# Mutating a nanobody against Pricia antarctica phosphoribosylpyrophosphate synthetase

The starting design is a 113-residue nanobody that sits across a helix of the target and the neighbouring loops and strands. The target is phosphoribosylpyrophosphate synthetase from Pricia antarctica, possibly just one domain of it. All structures and binding effects described here are computed, and none has been measured.

Target sequence: MEDEYAKHELEFIKEYKEKGFTDNFRIVKGKLISSETSQEFEPTDLMIMGENRFEGMSNPSDLSILYAIKAPDGLKGTLLMAYGPNADISQHEFIEQIPEADQADRVDEPL

Starting nanobody: DVQLVESGGGLVQPGGSLRLSCAASESSLINYRIAWYRQGPGEQRELVAVIDPSGGTIYADSVKGRFTISRDNAKNMVYLLMSNLRPEDTAVYYCNRRANVPWGQGTQVTVSS

The predicted pose of the binder on its target:
């Protein structure tokens, strides 16, 4: 039996890559870091272009969110974040500061 | 309206409880991630709890087990239930949906004997 959490995550990642969101982003010490360029960005440099939510297999506190993020100079990528007892609140503090794109410019489905 | 209104603060003894409310007058909160922040005297504003539209939550380590963030979509409200309050929880509490949205006035919580 497939893990619905893992299946949904991989499908969204593939869809975002097809739309040009090919970088893998991470948050380290209050900066977003590009795997492709090693550039660091502040939240105000960025724009959330989409987000998708996933539940864990058997624990309702195992929610994860995949963000599609646009950075300067045409750089686009995804960031995976977790909720639950092991989640790092400092990453959520970072995300709270990033502007969201207008609905017409988003690349995900509305909630 | 991009601003949210906080209420429910007050003076409470250590060990007491309060429930804060976060309301929006002209916008539905149902699809928004909503967070509570607090700012103590002379301190920077810090994130306390987050509730996602899907119901996922996260808490600062300092409040885990004592605070519960919740949402009532029928009333268009987000709440912060604070239990077993301590003097260090004294702060102005704010709710917001994004950091780039103007902050409300907040609601003062004072924990003192």
């Amino acid at each position: 039996m497939e893990d619905e959490y893992a299946k949904h995550e991989l499908e969204f990642i593939k869809e975002y890559k097809e739309k040009g969101f090919t970088d893998n982003f991470r948050i380290v010490k209050g900066k977003l870091i590009s795997s492709e360029t090693s550039q660091e960005f502040e939240p105000t440099d960025l724009m959330i272009m989409g987000e998708n939510r996933f539940e864990g297999m058997s624990n309702p506190s195992d929610l994860s969110i995949l963000y599609a993020i646009k950075a300067p100079d045409g750089l686009k990528g995804t960031l995976l974040m977790a909720y639950g007892p092991n989640a790092d609140i400092s990453q959520h503090e970072f995300i709270e500061q990033i502007p969201e794109a207008d609905q017409a410019d988003r690349v995900d489905e509305p909630l | 309206d991009v601003q949210l209104v906080e209420s429910g603060g007050g003076l409470v003894q250590p060990g007491g409880s309060l429930r804060l409310s976060c309301a929006a007058s002209e916008s539905s909160l149902i699809n928004y991630r909503i967070a509570w922040y607090r700012q103590g005297p002379g301190e920077q504003r810090e994130l306390v709890a987050v509730i996602d539209p899907s119901g996922g939550t996260i808490y600062a380590d300092s409040v885990k087990g004592r605070f519960t963030i919740s949402r009532d979509n029928a009333k268009n409200m987000v709440y912060l239930l604070m239990s077993n309050l301590r003097p260090e929880d004294t702060a102005v509490y704010y709710c917001n949906r994004r950091a780039n949205v103007p902050w409300g006035q907040g609601t003062q919580v004072t924990v003192s004997s």

Numbering runs sequentially along each chain and follows no antibody scheme.

The binder's Arg33, in CDR1, forms a salt bridge with target Glu96 and hydrogen bonds to target Tyr67, Tyr83 and His92. CDR2 covers the target's Arg53, Leu63 and Tyr83 and extends to the start of the helix, where the binder's framework Leu47 also rests. From CDR3, the binder's Arg98 and Ala99 hold the far end of that helix.

## Step 1: Ser54Glu

Ser54Glu makes predicted binding much weaker. The binder's serine, in CDR2, lies against target Leu63, and with glutamate there the complex cannot be placed reliably. The mutation adds length and negative charge, but without new contacts to inspect, the cause remains open.

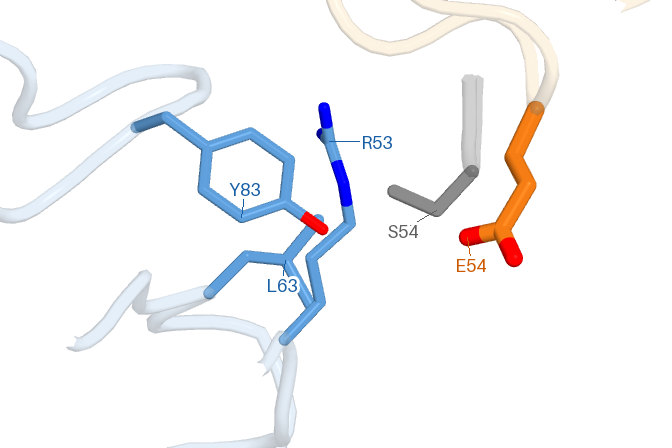
Ser54Glu is shown with the old side chain in gray, the new one in orange, and target Arg53, Leu63 and Tyr83 in blue. The close-ups each come from a single predicted structure, whose polar contacts are dashed; some don't hold up in repeat predictions, and the text doesn't count them.

## Step 2: Asp52Pro

With Asp52Pro, predicted binding is far weaker. The binder's aspartate, also in CDR2, forms a salt bridge with target Arg53 while fitting against target Leu63 and Tyr83. Proline gives no dependable pose, plausibly because it removes that charge pair and restricts the loop's backbone.

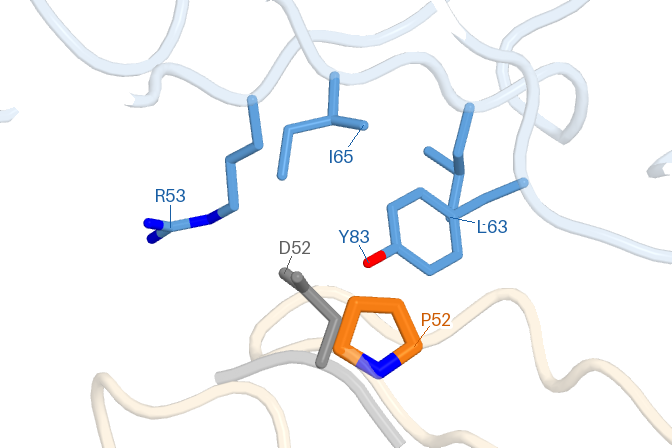
Asp52Pro is drawn with target Arg53, Leu63, Ile65 and Tyr83.

## Step 3: Val50Lys

Predicted binding weakens with Val50Lys. The CDR2 valine only grazes target Tyr83 and Glu96, whereas lysine packs in, hydrogen bonds to target His92 and pairs with Glu96.

The binder's Arg33 gains a salt bridge to target Glu100 but loses its hydrogen bonds to target Tyr67 and Tyr83, and binder Ile58 leaves target Ala87. The lysine seems to disturb its neighbours more than its own bonds repay.

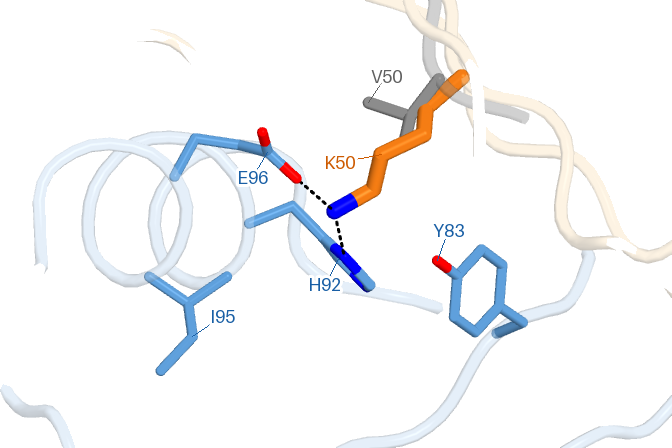
Val50Lys appears beside target Tyr83, His92, Ile95 and Glu96.

## Step 4: Pro53Gln

Pro53Gln leaves predicted binding much weaker. The binder's proline rests against target Arg53, and the glutamine variant has no well-defined placement. A flexible polar side chain may be a poor substitute for that nonpolar contact.

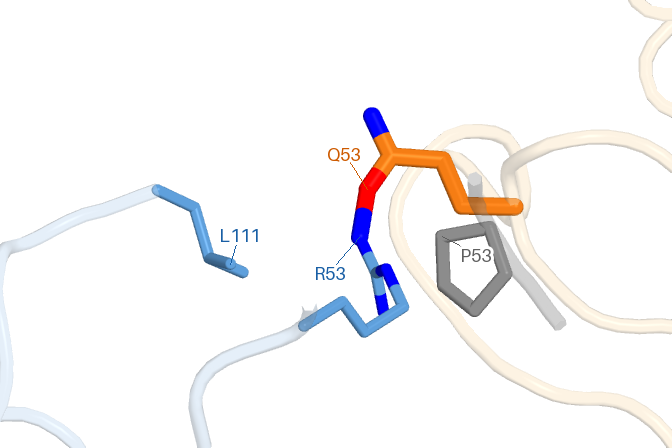
The binder's Pro53Gln is shown near target Arg53 and Leu111.

## Step 5: Pro53Arg

For Pro53Arg, predicted binding is weaker. The proline's contact with target Arg53 again gives way to an uncertain pose. Two arginines close together could repel, though charge cannot explain why neutral glutamine fares even worse.

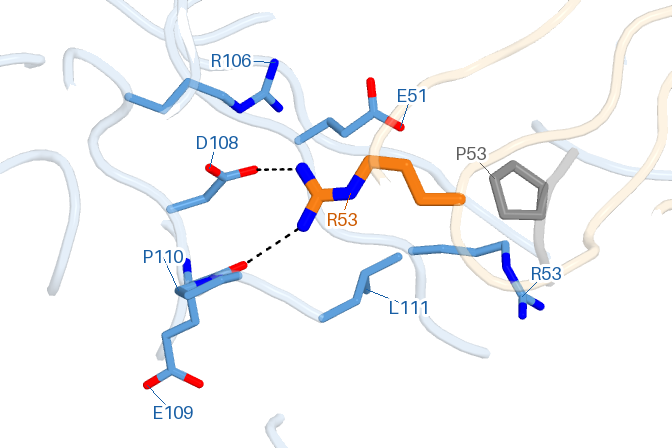
The binder's Pro53Arg is drawn with target Glu51, Arg53 and residues from Arg106 to Leu111.

## Step 6: Asp52Phe

Asp52Phe weakens predicted binding sharply, and no trustworthy arrangement emerges. A phenyl ring might seem suited to target Leu63 and Tyr83, but it cannot replace the salt bridge to target Arg53 and is probably too bulky for the aspartate's space.

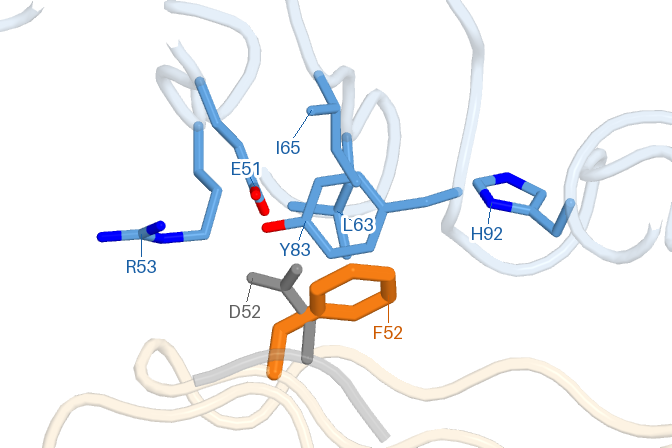
Asp52Phe is shown among target Glu51, Arg53, Leu63, Ile65, Tyr83 and His92.

## Step 7: Gly56Lys

Predicted binding is much weaker with Gly56Lys. This CDR2 glycine just brushes target Leu63 and Tyr83, and lysine leaves the docking unresolved. The loop may need a backbone conformation that glycine adopts easily, or there may be no room for a side chain.

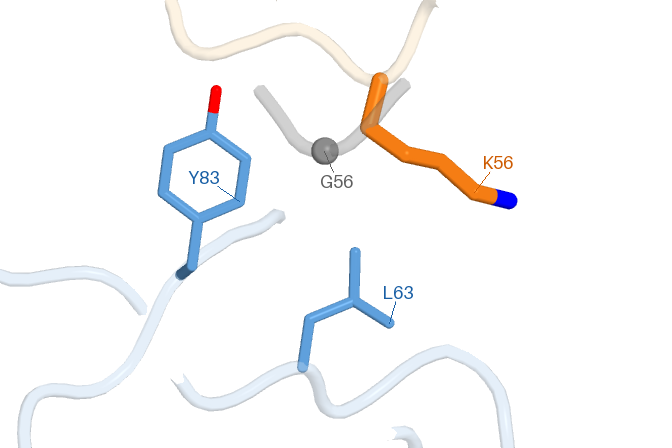
Gly56Lys appears next to target Leu63 and Tyr83.

## Step 8: Ile58Val

Ile58Val makes predicted binding stronger and is carried forward into the best design so far. Valine keeps the CDR2 isoleucine's contacts with target Tyr83, Ala87, Ile89 and His92, while binder Asn31 loses touch with target Leu111. The contacts do not explain the gain, although a side chain one carbon smaller might let the loop settle more comfortably.

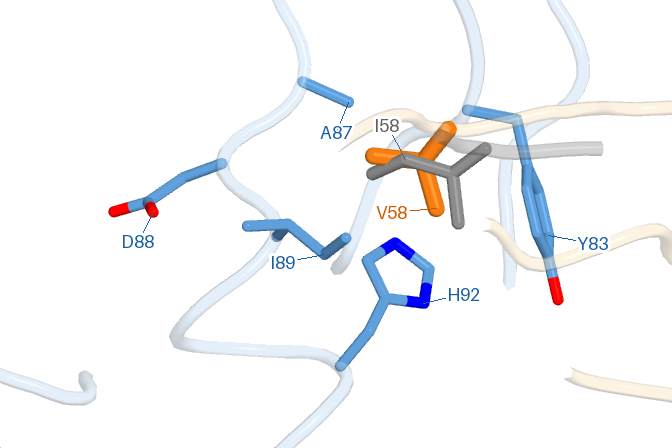
Ile58Val is drawn with target Tyr83, Ala87, Asp88, Ile89 and His92.

## Step 9: Pro53Ile

With Pro53Ile, predicted binding is essentially unchanged, and the proline stays. In the best design so far, that proline only skims target Arg53, while isoleucine lies more fully against it. The ring therefore seems dispensable, and the earlier losses may reflect long polar side chains, though those were tried before Ile58Val.

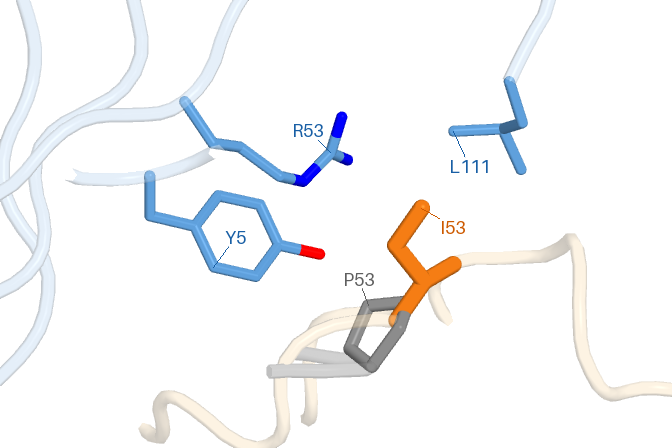
The binder's Pro53Ile is shown with target Tyr5, Arg53 and Leu111.

## Step 10: Arg98Gln

Arg98Gln gives far weaker predicted binding. The CDR3 arginine hydrogen bonds to the backbone of target Ile95 and Ile98, lies along target Glu96 and forms a salt bridge with target Glu100. Glutamine hardly reaches either glutamate and keeps none of those bonds. Exposed carbonyls at the end of a helix, with acidic residues nearby, appear to call for arginine's reach and positive charge.

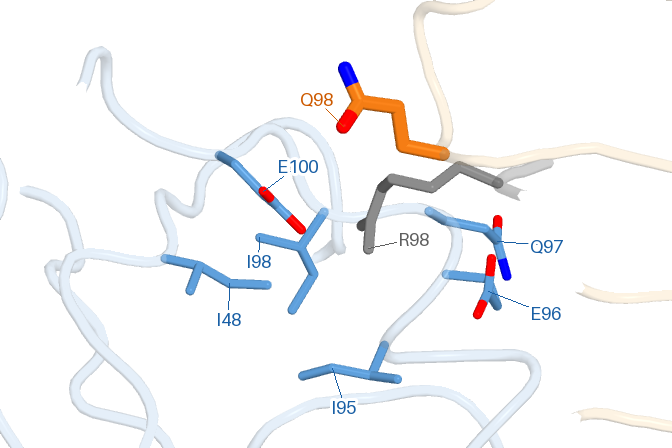
The binder's Arg98Gln is drawn with target Ile48, Ile95, Glu96, Gln97, Ile98 and Glu100.

## Step 11: Gly56Thr

Predicted binding falls steeply with Gly56Thr. The glycine's light contact with target Leu63 and Tyr83 is replaced by no convincing pose. Since a small neutral residue does as poorly as lysine, crowding or backbone geometry is a likelier cause than charge.

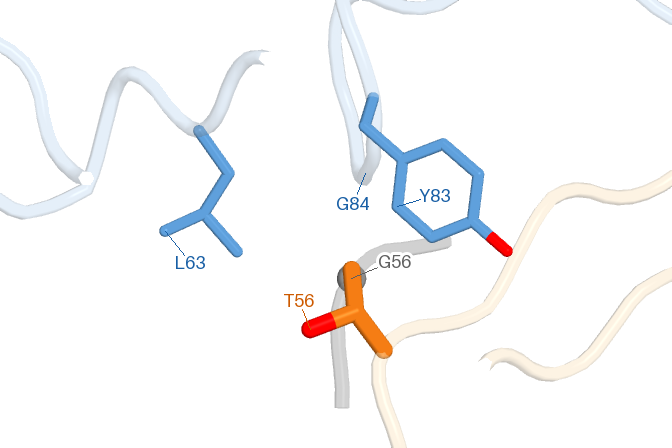
Gly56Thr appears beside target Leu63, Tyr83 and Gly84.

## Step 12: Val58His

Val58His weakens predicted binding. The nanobody adopts a different pose, in which histidine meets target Gln103 instead of the valine's patch of target Tyr83, Ala87, Ile89 and His92. That largely nonpolar patch seems to suit a compact aliphatic group better than a polar ring.

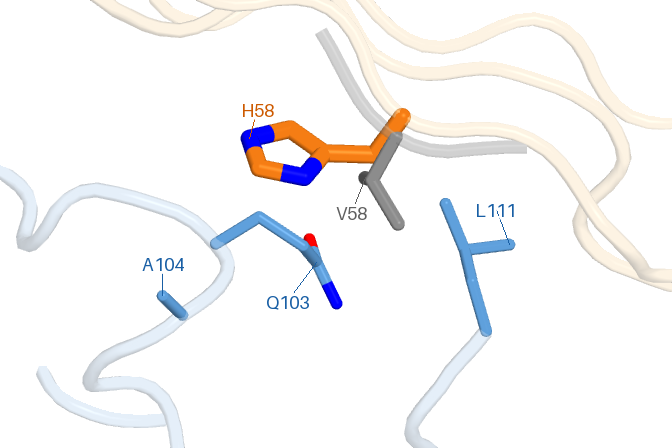
Val58His is shown with the old binder laid onto the new pose, near target Gln103, Ala104 and Leu111.

## Step 13: Asp52Met

With Asp52Met, predicted binding is much weaker, and the nanobody finds no clear position. In the best design so far, the aspartate hydrogen bonds to target Tyr83 as well as pairing with target Arg53. Methionine's flexibility is unlikely to make up for losing the carboxylate that does both jobs.

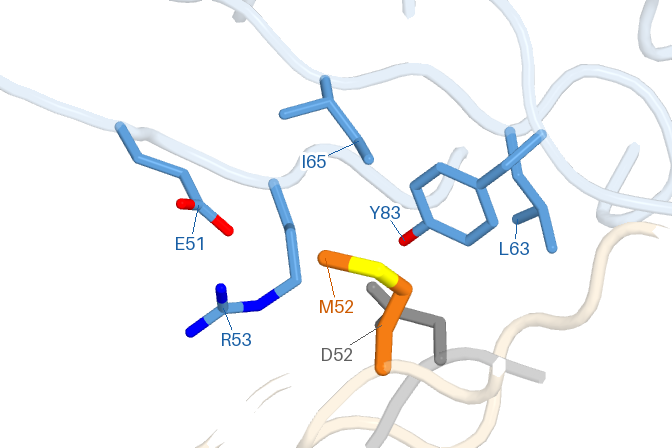
Asp52Met is drawn among target Glu51, Arg53, Leu63, Ile65 and Tyr83.

## Step 14: Asp52Glu

Asp52Glu makes predicted binding far weaker. Glutamate preserves the salt bridge to target Arg53 and the hydrogen bond to target Tyr83, but it trades target Leu63 for Ile65 and brings its charge close to target Glu51. Binder Ser54 also comes away from Leu63. The site apparently needs aspartate's short reach as well as its charge.

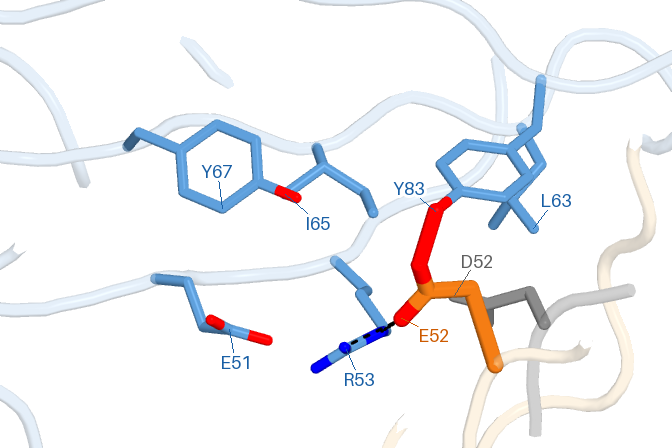
Asp52Glu is shown with target Glu51, Arg53, Leu63, Ile65, Tyr67 and Tyr83.

## Step 15: Tyr59Thr

Tyr59Thr leaves predicted binding about the same and is not kept. Both residues make only glancing contact with target Ile89, so the aromatic ring at this CDR2 position probably contributes little.

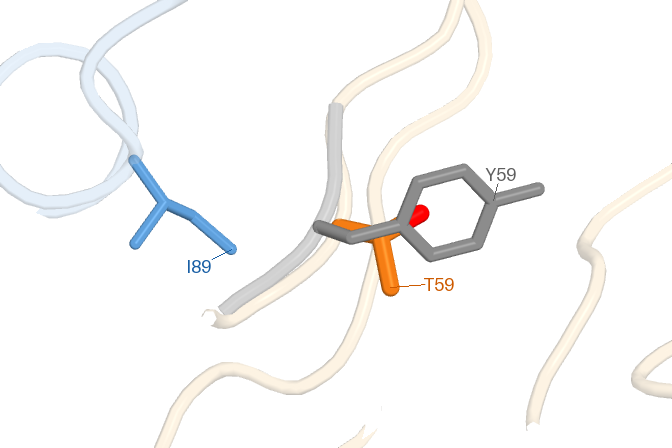
Tyr59Thr appears near target Ile89.

## Step 16: Ser54Glu

Ser54Glu, now made alongside Val58, gives stronger predicted binding and joins the best design so far. Where serine touches target Leu63, glutamate lies against target Arg53. It may benefit from that positive charge, although it forms no salt bridge and sits near the like-charged target Glu55.

The same mutation is strongly unfavorable in step 1, where the binder differs only in having Ile58. Its predicted effect thus depends on the background, for reasons the contacts do not reveal.

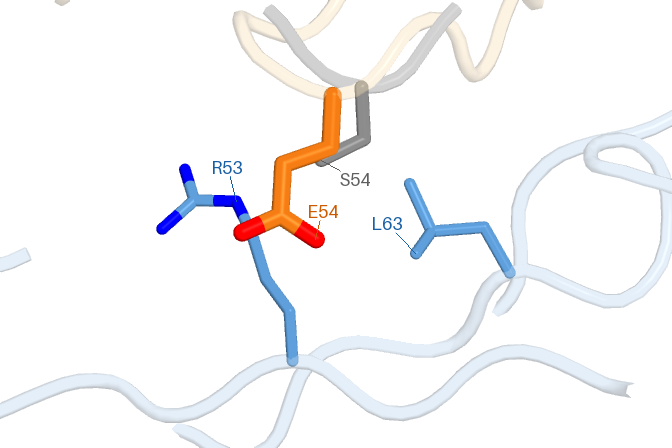
Ser54Glu is drawn with target Arg53 and Leu63.

## Step 17: Arg33Ile

Predicted binding is much weaker with Arg33Ile. The CDR1 arginine hydrogen bonds to target Tyr83 and His92 and forms a salt bridge with target Glu96, linking a loop to the helix. Isoleucine can make none of these bonds, which probably explains why no credible pose remains.

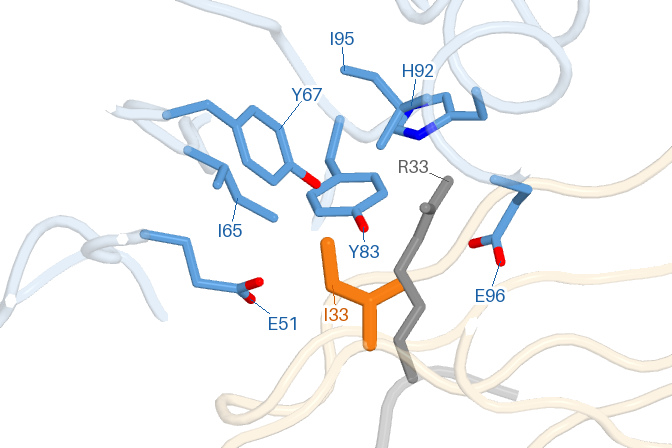
Arg33Ile is shown among target Glu51, Ile65, Tyr67, Tyr83, His92, Ile95 and Glu96.

## The final design and what the target favors

The best design overall carries Ser54Glu/Ile58Val. Its predicted binding is far stronger than that of the starting design, and its modelled interface is moderately confident.

Final nanobody: DVQLVESGGGLVQPGGSLRLSCAASESSLINYRIAWYRQGPGEQRELVAVIDPEGGTVYADSVKGRFTISRDNAKNMVYLLMSNLRPEDTAVYYCNRRANVPWGQGTQVTVSS

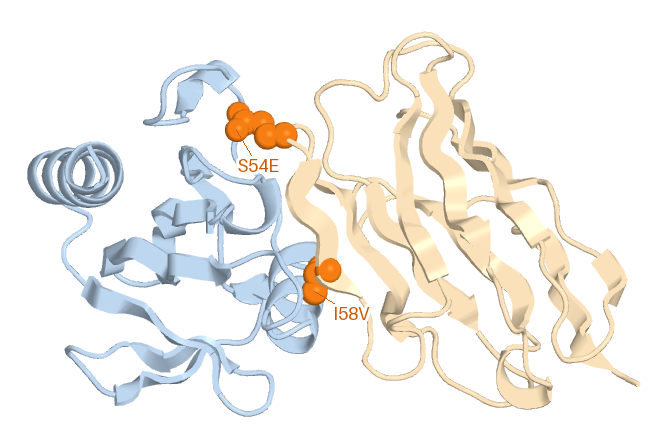
The whole final complex shows the target in pale blue and the binder in pale orange, with the side chains that differ from the start as orange spheres.

The predictions favor keeping three charged anchors on the binder. Arg33 engages target Tyr83, His92 and Glu96, Asp52 meets target Arg53 and Tyr83, and Arg98 holds the helix end and target Glu100. Around them, binder Leu47 rests on the helix, Tyr37 and Ala99 hydrogen bond to target Glu96, and Thr57 and Lys64 bond to the backbone of target Gly84 and Pro85, respectively. These supporting positions are untested.

Within the binder's CDR2, the models prefer a small aliphatic residue at 58, glycine at 56, and proline or isoleucine at 53. Glutamate at 54 is favored with Val58 but not with Ile58, and position 59 accepts either tyrosine or threonine. They disfavor neutralizing any anchor, lengthening Asp52, placing long polar side chains at 53 or histidine at 58, and adding a lysine at 50, whose new salt bridge comes at the expense of existing contacts.